# Mutating a Nanobody Against a WGR Domain-Containing Protein

An arginine is the most distinctive residue of this site: a long, positively charged side chain on a strand whose neighbours are mostly uncharged. The target that carries it is a WGR domain-containing protein from Cyanobacteriota, and the binder is a nanobody. Every structure and every binding effect described here is a computed prediction; nothing has been measured.

Target sequence: MTSYTISQNSSQLYKNYLIVTRFARAWWWATVIDPSGIELTQGIFCHAEGQSSPREAIERAQRDIDTFDRHQGFYSSGH

Starting nanobody sequence: DVQLQASGGGSVQAGGSLRLSCVASQNINIFLYMGWYRQVPGSQRERVALIAQDASLQAGSVEGRFTISRDNAKNSIYLQMNNLKPEDSAVYYCRAVGDREYWGQGTQVTVSS

Predicted structure:
Amino acid sequence: MTSYTISQNSSQLYKNYLIVTRFARAWWWATVIDPSGIELTQGIFCHAEGQSSPREAIERAQRDIDTFDRHQGFYSSGH
Amino acid sequence: DVQLQASGGGSVQAGGSLRLSCVASQNINIFLYMGWYRQVPGSQRERVALIAQDASLQAGSVEGRFTISRDNAKNSIYLQMNNLKPEDSAVYYCRAVGDREYWGQGTQVTVSS
Repeated sequence: MTSYTISQNSSQLYKNYLIVTRFARAWWWATVIDPSGIELTQGIFCHAEGQSSPREAIERAQRDIDTFDRHQGFYSSGH
Repeated sequence: DVQLQASGGGSVQAGGSLRLSCVASQNINIFLYMGWYRQVPGSQRERVALIAQDASLQAGSVEGRFTISRDNAKNSIYLQMNNLKPEDSAVYYCRAVGDREYWGQGTQVTVSS
């Protein structure tokens, strides 16, 4: 039985978002699912280019989430 | 092709517990993620809980009461449902997402007050 460690998807929880990596069309991508279980596929989450590693795909997704959270009613602006 | 078999539904008094099971016909490591959804007549299916290989999340409406888990050796995911409420009554469906999406047949959960 052959090991598939290089092509296995990885996943993590980041700020209550689920990030799951996928190898597709010769590149790495991340699927981002918000805390309510909705796949986020539009706007800043929509990318034309894949990434060369699952780590890079995750890091891009984390930056997208950080940007998205900043615009969704974060900590009070009165400070 | 992939087949998903959901089971474990039934009738229970409010405050009770149930455990749902979903068995896949293939190794569940091939899926990007799996999850549980529920539907009452006249409504769209609602996402309940999702699980990937290394992480999971649950909908806010069931926060703290339901726990999703997986057992790769049995090609299964589970939904432990505690402190059940009448509004949890629904048909519960198992879903797997990989090269495409796959749905299991539903299992009825009925919670009486």

Both chains are numbered sequentially, so the nanobody numbers follow no antibody scheme. The arginine is target Arg22. Near it on the strands lie Leu18, Val20, Thr31 and Ile33, with Ser11 and Gln12 to one side and Glu39 in a loop. In the starting model, binder Leu32 rests against Val20 and Arg22, Tyr33 sits on Ile33 and hydrogen-bonds to Glu39, and Leu50 covers Ile33 and Gly37. Binder residues 52 to 57 run along Ser11, Gln12 and Leu18. Each mutant below is compared with the parent, meaning the best design so far.

## L32Q/D99G

The first mutant changes two binder loops. In CDR1, Leu32 lies on target Val20 and Arg22; in CDR3, Asp99 only grazes Arg22. L32Q brings in a polar side chain, and D99G removes a charged one.

The pair is predicted to be harmless, with binding about the same, and the parent stays as it was. Gln32 keeps Arg22, gives up Val20 and gains a hydrogen bond to Thr31, while Gly99 has no lasting contact. Perhaps the new polar contact offsets the lost hydrophobic one.

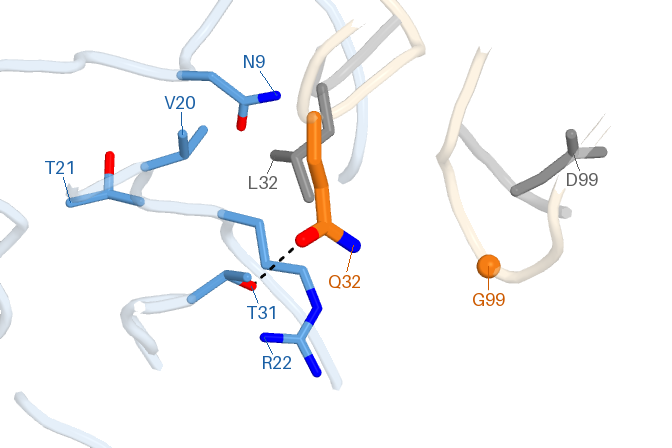
Close-up of L32Q and D99G, with the old side chains in gray, the new ones in orange and target residues Asn9, Val20, Thr21, Arg22 and Thr31 in blue. In every panel, a dashed line is a polar contact in that particular model; the discussion ignores those that don't recur across predictions.

## L32Q/L57M/G98D

This mutant also starts from the original design. L32Q returns, joined by L57M in CDR2, where Leu57 sits on target Leu18, and by G98D in CDR3, where the backbone of Gly98 hydrogen-bonds to Arg22.

It is a better predicted binder and becomes the parent, carrying all three mutations. Gln32 makes the same contacts as before, and Met57 reaches Leu13 as well as Leu18. Asp98 loses the bond to Arg22, and Arg47 shifts its hydrogen bond from the backbone of Gly37 to that of Pro35. Methionine's longer, flexible side chain may help it span two leucines, but the mutations are not separated.

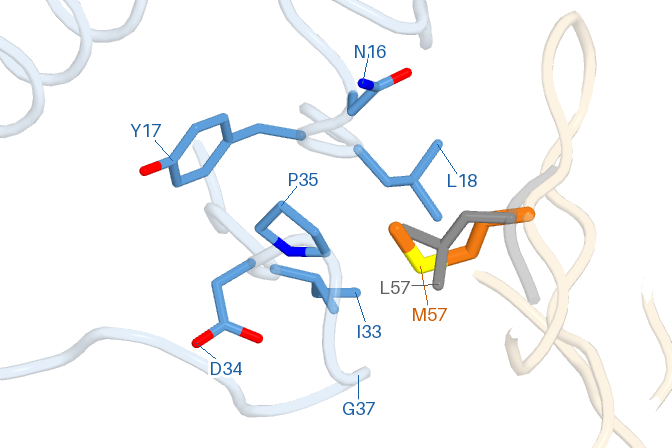
Close-up of L57M with target residues Asn16, Tyr17, Leu18, Ile33, Asp34, Pro35 and Gly37.

## Y33F/L50N/D54K

Here three contact positions change. Binder Tyr33 lies on target Ile33 and hydrogen-bonds to Glu39, Leu50 also lies on Ile33, and the backbone of Asp54 hydrogen-bonds to Ser11. The replacements are phenylalanine, asparagine and lysine.

The mutant is a far poorer predicted binder, so the parent is kept. The model no longer places the nanobody reliably, and no new contacts can be read. Phenylalanine lacks the hydroxyl of tyrosine, a plausible part of the loss, though the three mutations cannot be told apart.

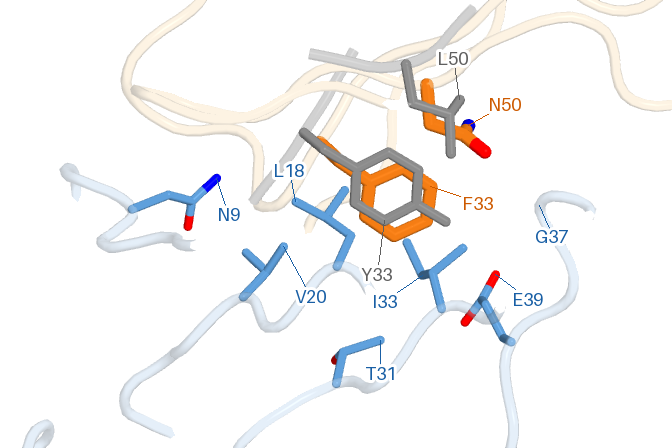
Close-up of Y33F and L50N with target residues Asn9, Leu18, Val20, Thr31, Ile33, Gly37 and Glu39.

## Y33K/Q53A

Tyr33, with its contacts to target Ile33 and Glu39, now becomes lysine. Gln53 in CDR2, which lightly touches Asn9 and Ser11, becomes alanine.

Together these are predicted to impair binding severely, and the parent does not change. The mutant has no dependable placement. A positive charge might be expected to suit Glu39, yet any such attraction does not rescue the pair; lysine has neither the ring nor the hydroxyl of tyrosine, which may matter more.

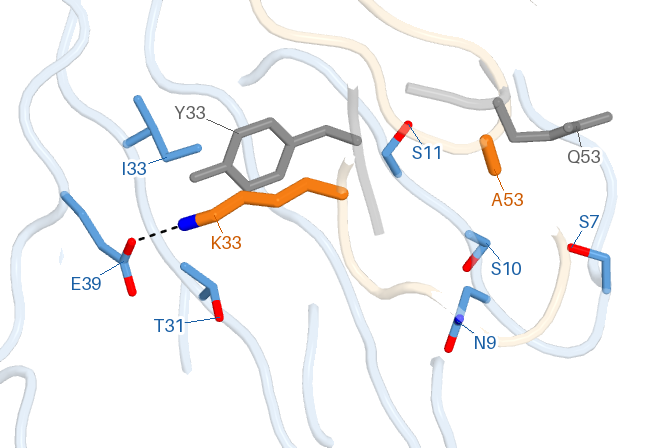
Close-up of Y33K and Q53A with target residues Ser7, Asn9, Ser10, Ser11, Thr31, Ile33 and Glu39.

## L50I/A55K

Two CDR2 positions change. Leu50 rests on target Ile33, and L50I swaps it for a hydrophobic residue of the same size but different shape. Ala55 lies against Ser11 and Gln12, and A55K puts a long, charged side chain there.

This mutant is predicted to be strongly harmful, and the parent stands. Its pose is too uncertain to show what either new residue touches. The larger departure is at 55, where lysine may simply be too big, but the test leaves L50I under suspicion too.

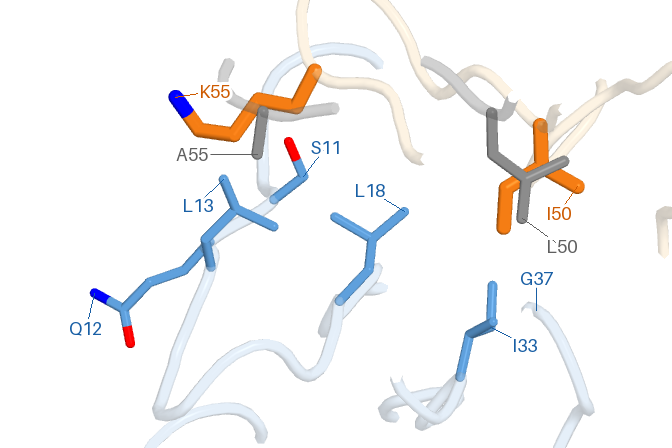
Close-up of A55K and L50I with target residues Ser11, Gln12, Leu13, Leu18, Ile33 and Gly37.

## D54L/A55L

Neighbouring residues both become leucine. The backbone of Asp54 hydrogen-bonds to target Ser11, and Ala55 lies on Ser11 and Gln12.

The double mutant is a much poorer predicted binder and is not carried forward. No trustworthy interface comes out of the model. Two bulky hydrophobic side chains now face a largely polar patch, a likely mismatch, though which of them does the harm is unknown.

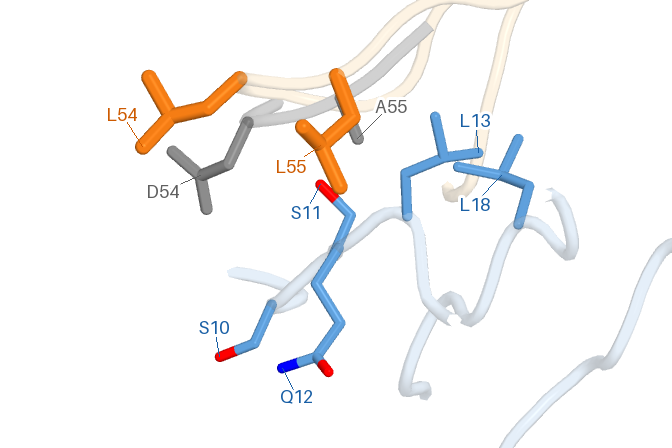
Close-up of A55L and D54L, laid onto the earlier design's pose, with target residues Ser10, Ser11, Gln12, Leu13 and Leu18.

## Q32R/D54R

Both mutations introduce arginine. Gln32 lies on target Arg22 and hydrogen-bonds to Thr31; Asp54 makes its backbone hydrogen bond to Ser11.

Predicted binding drops sharply, and the parent remains in place. The nanobody cannot be positioned with confidence. At 32, a second positive charge close to Arg22 would be expected to repel it, but D54R changes at the same time and may share the blame.

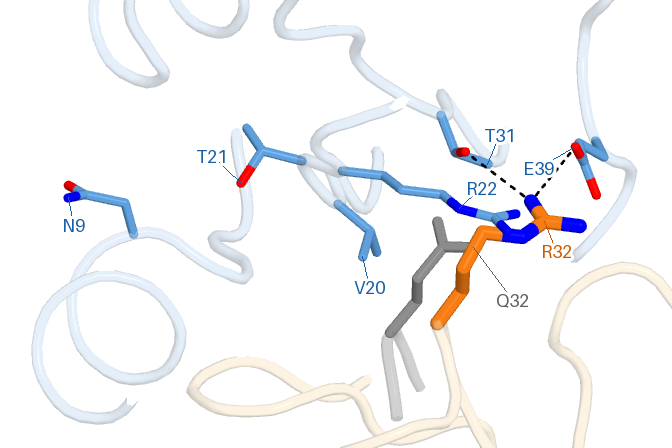
Close-up of Q32R with target residues Asn9, Val20, Thr21, Arg22, Thr31 and Glu39.

## F31L/Y33D/D54A

Phe31 has no lasting contact with the target in the parent. Tyr33 touches target Ile33 and hydrogen-bonds to Glu39, and the backbone of Asp54 bonds to Ser11. They become leucine, aspartate and alanine.

The triple mutant is predicted to be severely harmful, leaving the parent unchanged. Its contacts cannot be read from an unreliable pose. Aspartate at 33 would put a negative charge near the negative Glu39, a probable source of repulsion, although the other two mutations are not cleared.

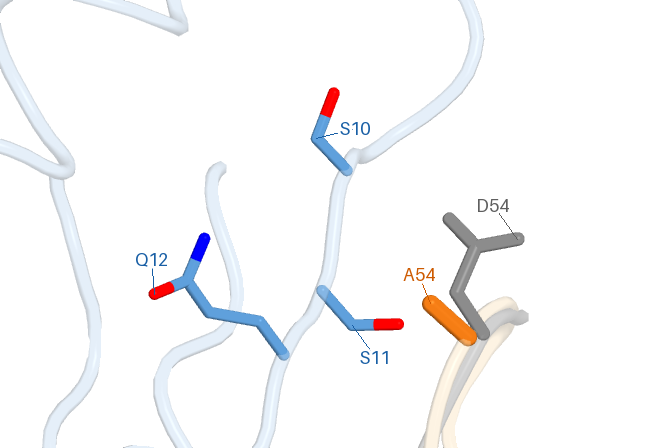
Close-up of D54A, laid onto the earlier design's pose, with target residues Ser10, Ser11 and Gln12.

## D54T/A55H

The same CDR2 pair now receives a small polar residue and a ring. Asp54 offers its backbone hydrogen bond to target Ser11, and Ala55 sits on Ser11 and Gln12.

This is a far poorer predicted binder, and the parent holds. The model gives no settled arrangement of the new residues. Histidine is much larger than alanine, so crowding is a reasonable guess, but threonine also removes the negative charge at 54.

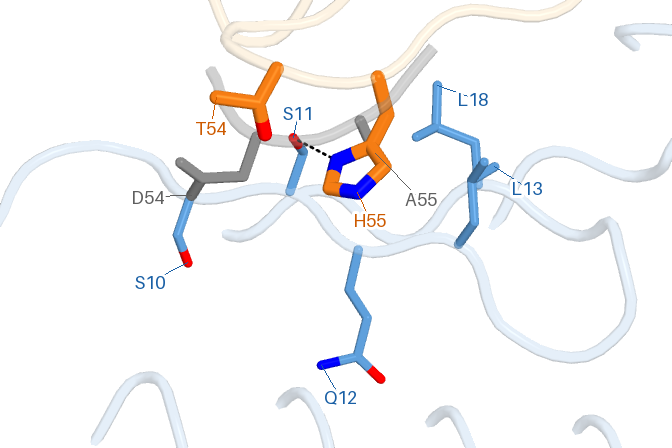
Close-up of A55H and D54T with target residues Ser10, Ser11, Gln12, Leu13 and Leu18.

## A52G/S56A

Both mutations make a CDR2 side chain smaller. Ala52 brushes target Ser11 and Val20, and Ser56 brushes Leu13.

The mutant is predicted to improve binding and becomes the parent, with both mutations kept. Gly52 touches what Ala52 touched, and Ala56 adds a light contact with Leu18. The clearer gains lie nearby: Tyr33 now reaches Val20, Gln53 settles on Asn9, and the side chain of Asp54 hydrogen-bonds to the backbone of Ser11. Trimming may let the neighbours settle closer, though neither mutation is tested alone.

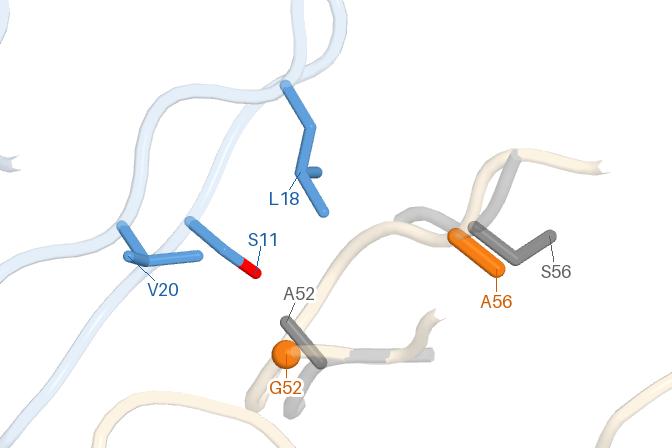
Close-up of A52G and S56A with target residues Ser11, Leu18 and Val20.

## Y33M/V97Y

Tyr33 now lies on target Val20, Ile33 and Glu39, and still hydrogen-bonds to Glu39. It becomes methionine, while Val97 in CDR3, which skims Glu39, becomes tyrosine.

Binding is predicted to suffer badly, and the parent is retained. No reliable pose emerges. Methionine keeps some hydrophobic bulk but loses the ring and hydroxyl, and the tyrosine brought in at 97 does not make up for that.

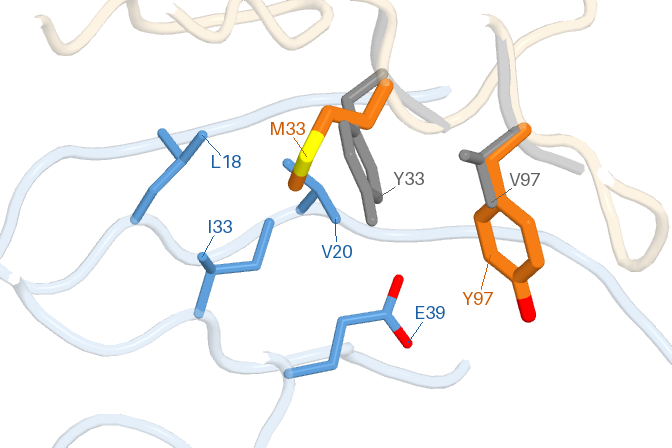
Close-up of Y33M and V97Y, laid onto the earlier design's pose, with target residues Leu18, Val20, Ile33 and Glu39.

## I30F/Y33F

Two phenylalanines enter CDR1. Ile30 lightly touches target Asn9; Tyr33 has its contacts with Val20, Ile33 and Glu39, including the hydrogen bond.

The outcome is a much poorer predicted binder, and the parent carries on. Once more the placement is unreliable. Y33F keeps the aromatic ring and removes only the hydroxyl, so the lost bond to Glu39 is a natural suspect, but I30F also adds bulk.

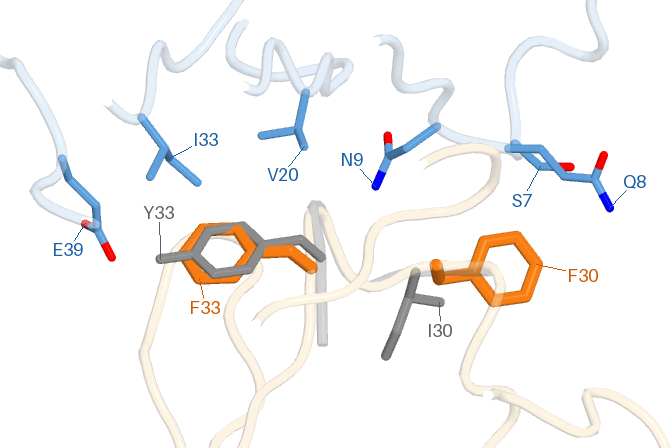
Close-up of Y33F and I30F with target residues Ser7, Gln8, Asn9, Val20, Ile33 and Glu39.

## Q58Y/D99G

Gln58, at the end of CDR2, makes no lasting contact with the target. Asp99 in CDR3 now forms a salt bridge with target Arg22, and D99G removes it.

The mutant is a better predicted binder and becomes the parent, with both mutations carried forward. Tyr58 still makes no lasting contact, Gly99 only grazes Arg22, and the side chain of Asp54 loses its hydrogen bond to the backbone of Ser11. The contacts do not explain the gain. They do suggest that this salt bridge is dispensable, at least alongside Q58Y.

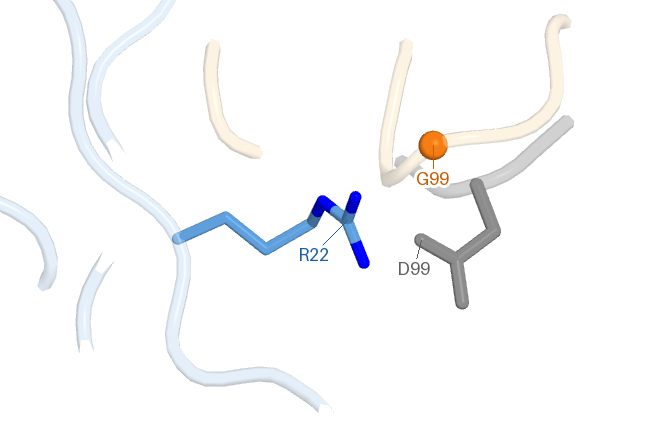
Close-up of D99G with target residue Arg22.

## N27A/Y33R

Asn27 in CDR1 has no lasting contact with the target. Tyr33 lies on Val20, Ile33 and Glu39 and hydrogen-bonds to Glu39. They become alanine and arginine.

The pair is predicted to be gravely harmful, and the parent is unchanged. The pose cannot be trusted. Arginine could in principle attract Glu39, but it lacks tyrosine's ring and hydroxyl, and opposite charge evidently does not save this mutant.

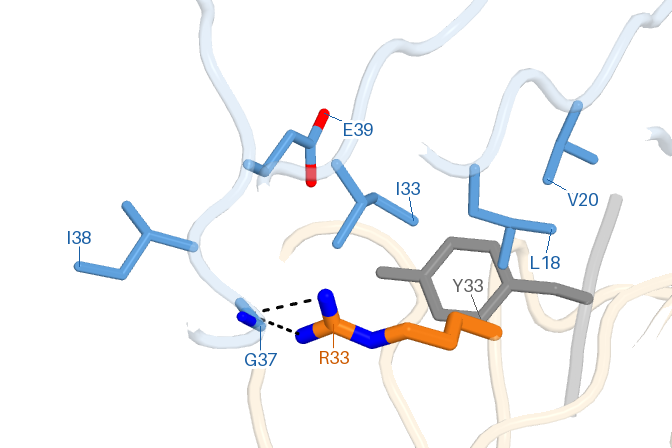
Close-up of Y33R with target residues Leu18, Val20, Ile33, Gly37, Ile38 and Glu39.

## Y33H/A55N

Tyr33 keeps the contacts just described. Ala55 lies on target Ser11 and Gln12, and its backbone hydrogen-bonds to Ser11. Histidine and asparagine replace them.

Predicted binding is far poorer, so the parent stays. The model offers no dependable contacts. Histidine is aromatic and polar but smaller than tyrosine and without its hydroxyl, while asparagine is larger than alanine; either change could contribute.

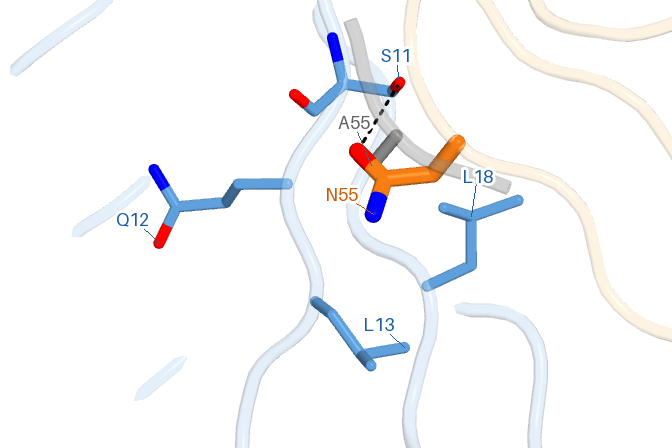
Close-up of A55N with target residues Ser11, Gln12, Leu13 and Leu18.

## N29S/Q32L

Asn29 skims target Asn9. Gln32 lies on Val20, Thr21 and Arg22 and hydrogen-bonds to Thr31. N29S shortens the first, and Q32L restores the original leucine at the second.

This mutant is a poorer predicted binder, though not drastically so, and the parent is kept. Leu32 still covers Val20, Arg22 and Thr31 but cannot make the side-chain hydrogen bond, a likely cost. Elsewhere, the backbone of Phe31 loses its bond to Asn9 and Leu50 loses Leu18, while Asp54 gains a hydrogen bond to Ser11.

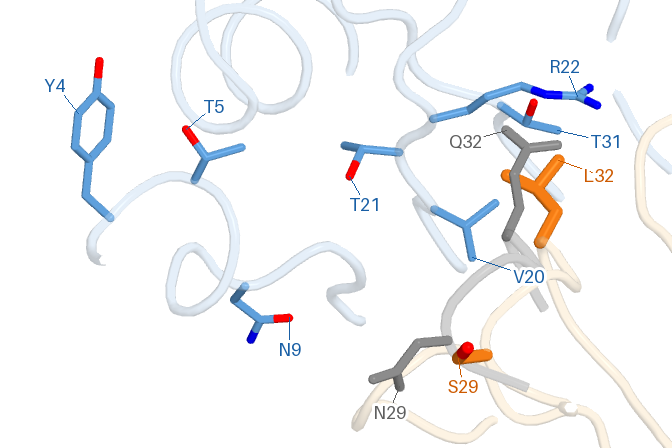
Close-up of Q32L and N29S with target residues Tyr4, Thr5, Asn9, Val20, Thr21, Arg22 and Thr31.

## The final design

The best design is the Q58Y/D99G mutant. Relative to the start it carries L32Q, A52G, S56A, L57M, Q58Y, G98D and D99G, and it is a far better predicted binder, with moderate confidence in its interface.

Final nanobody sequence: DVQLQASGGGSVQAGGSLRLSCVASQNINIFQYMGWYRQVPGSQRERVALIGQDAAMYAGSVEGRFTISRDNAKNSIYLQMNNLKPEDSAVYYCRAVDGREYWGQGTQVTVSS

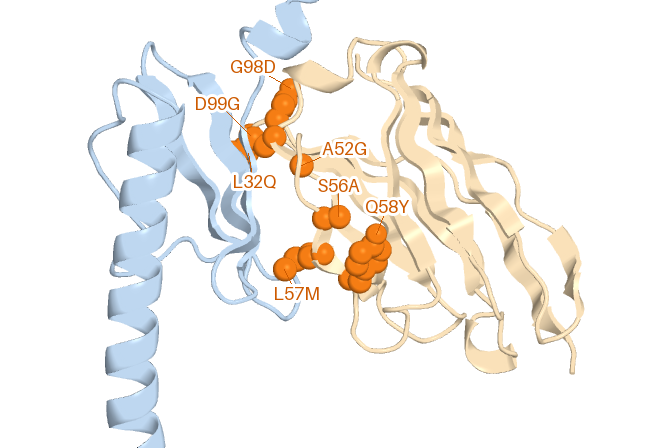
The whole final complex, with the target in pale blue, the binder in pale orange and the side chains that differ from the start as orange spheres.

## What this target wants from a binder

The predictions favor tyrosine at binder position 33, against Val20, Ile33 and Glu39. Phenylalanine, lysine, aspartate, methionine, arginine and histidine all accompany severe predicted losses; none has the hydroxyl, and every one is tested with a partner. Position 32 favors a neutral polar side chain that can rest on Arg22 and bond to Thr31. Glutamine suits this; arginine appears in a far poorer mutant and leucine in a moderately poorer one, again in company.

Along Ser11 and Gln12, the predictions favor a small residue at 55, since lysine, leucine, histidine and asparagine are all larger and all fare badly. Aspartate is the safe choice at 54: every replacement loses its negative charge and coincides with a large loss, though the steadiest contact there comes from the backbone. Leucine at 50 is best left alone, while 57 accepts methionine near Leu18, and small residues at 52 and 56 belong to an improved design. Finally, avoid extra positive charge beside Arg22, and do not assume that a salt bridge to it is needed: the final design does without one.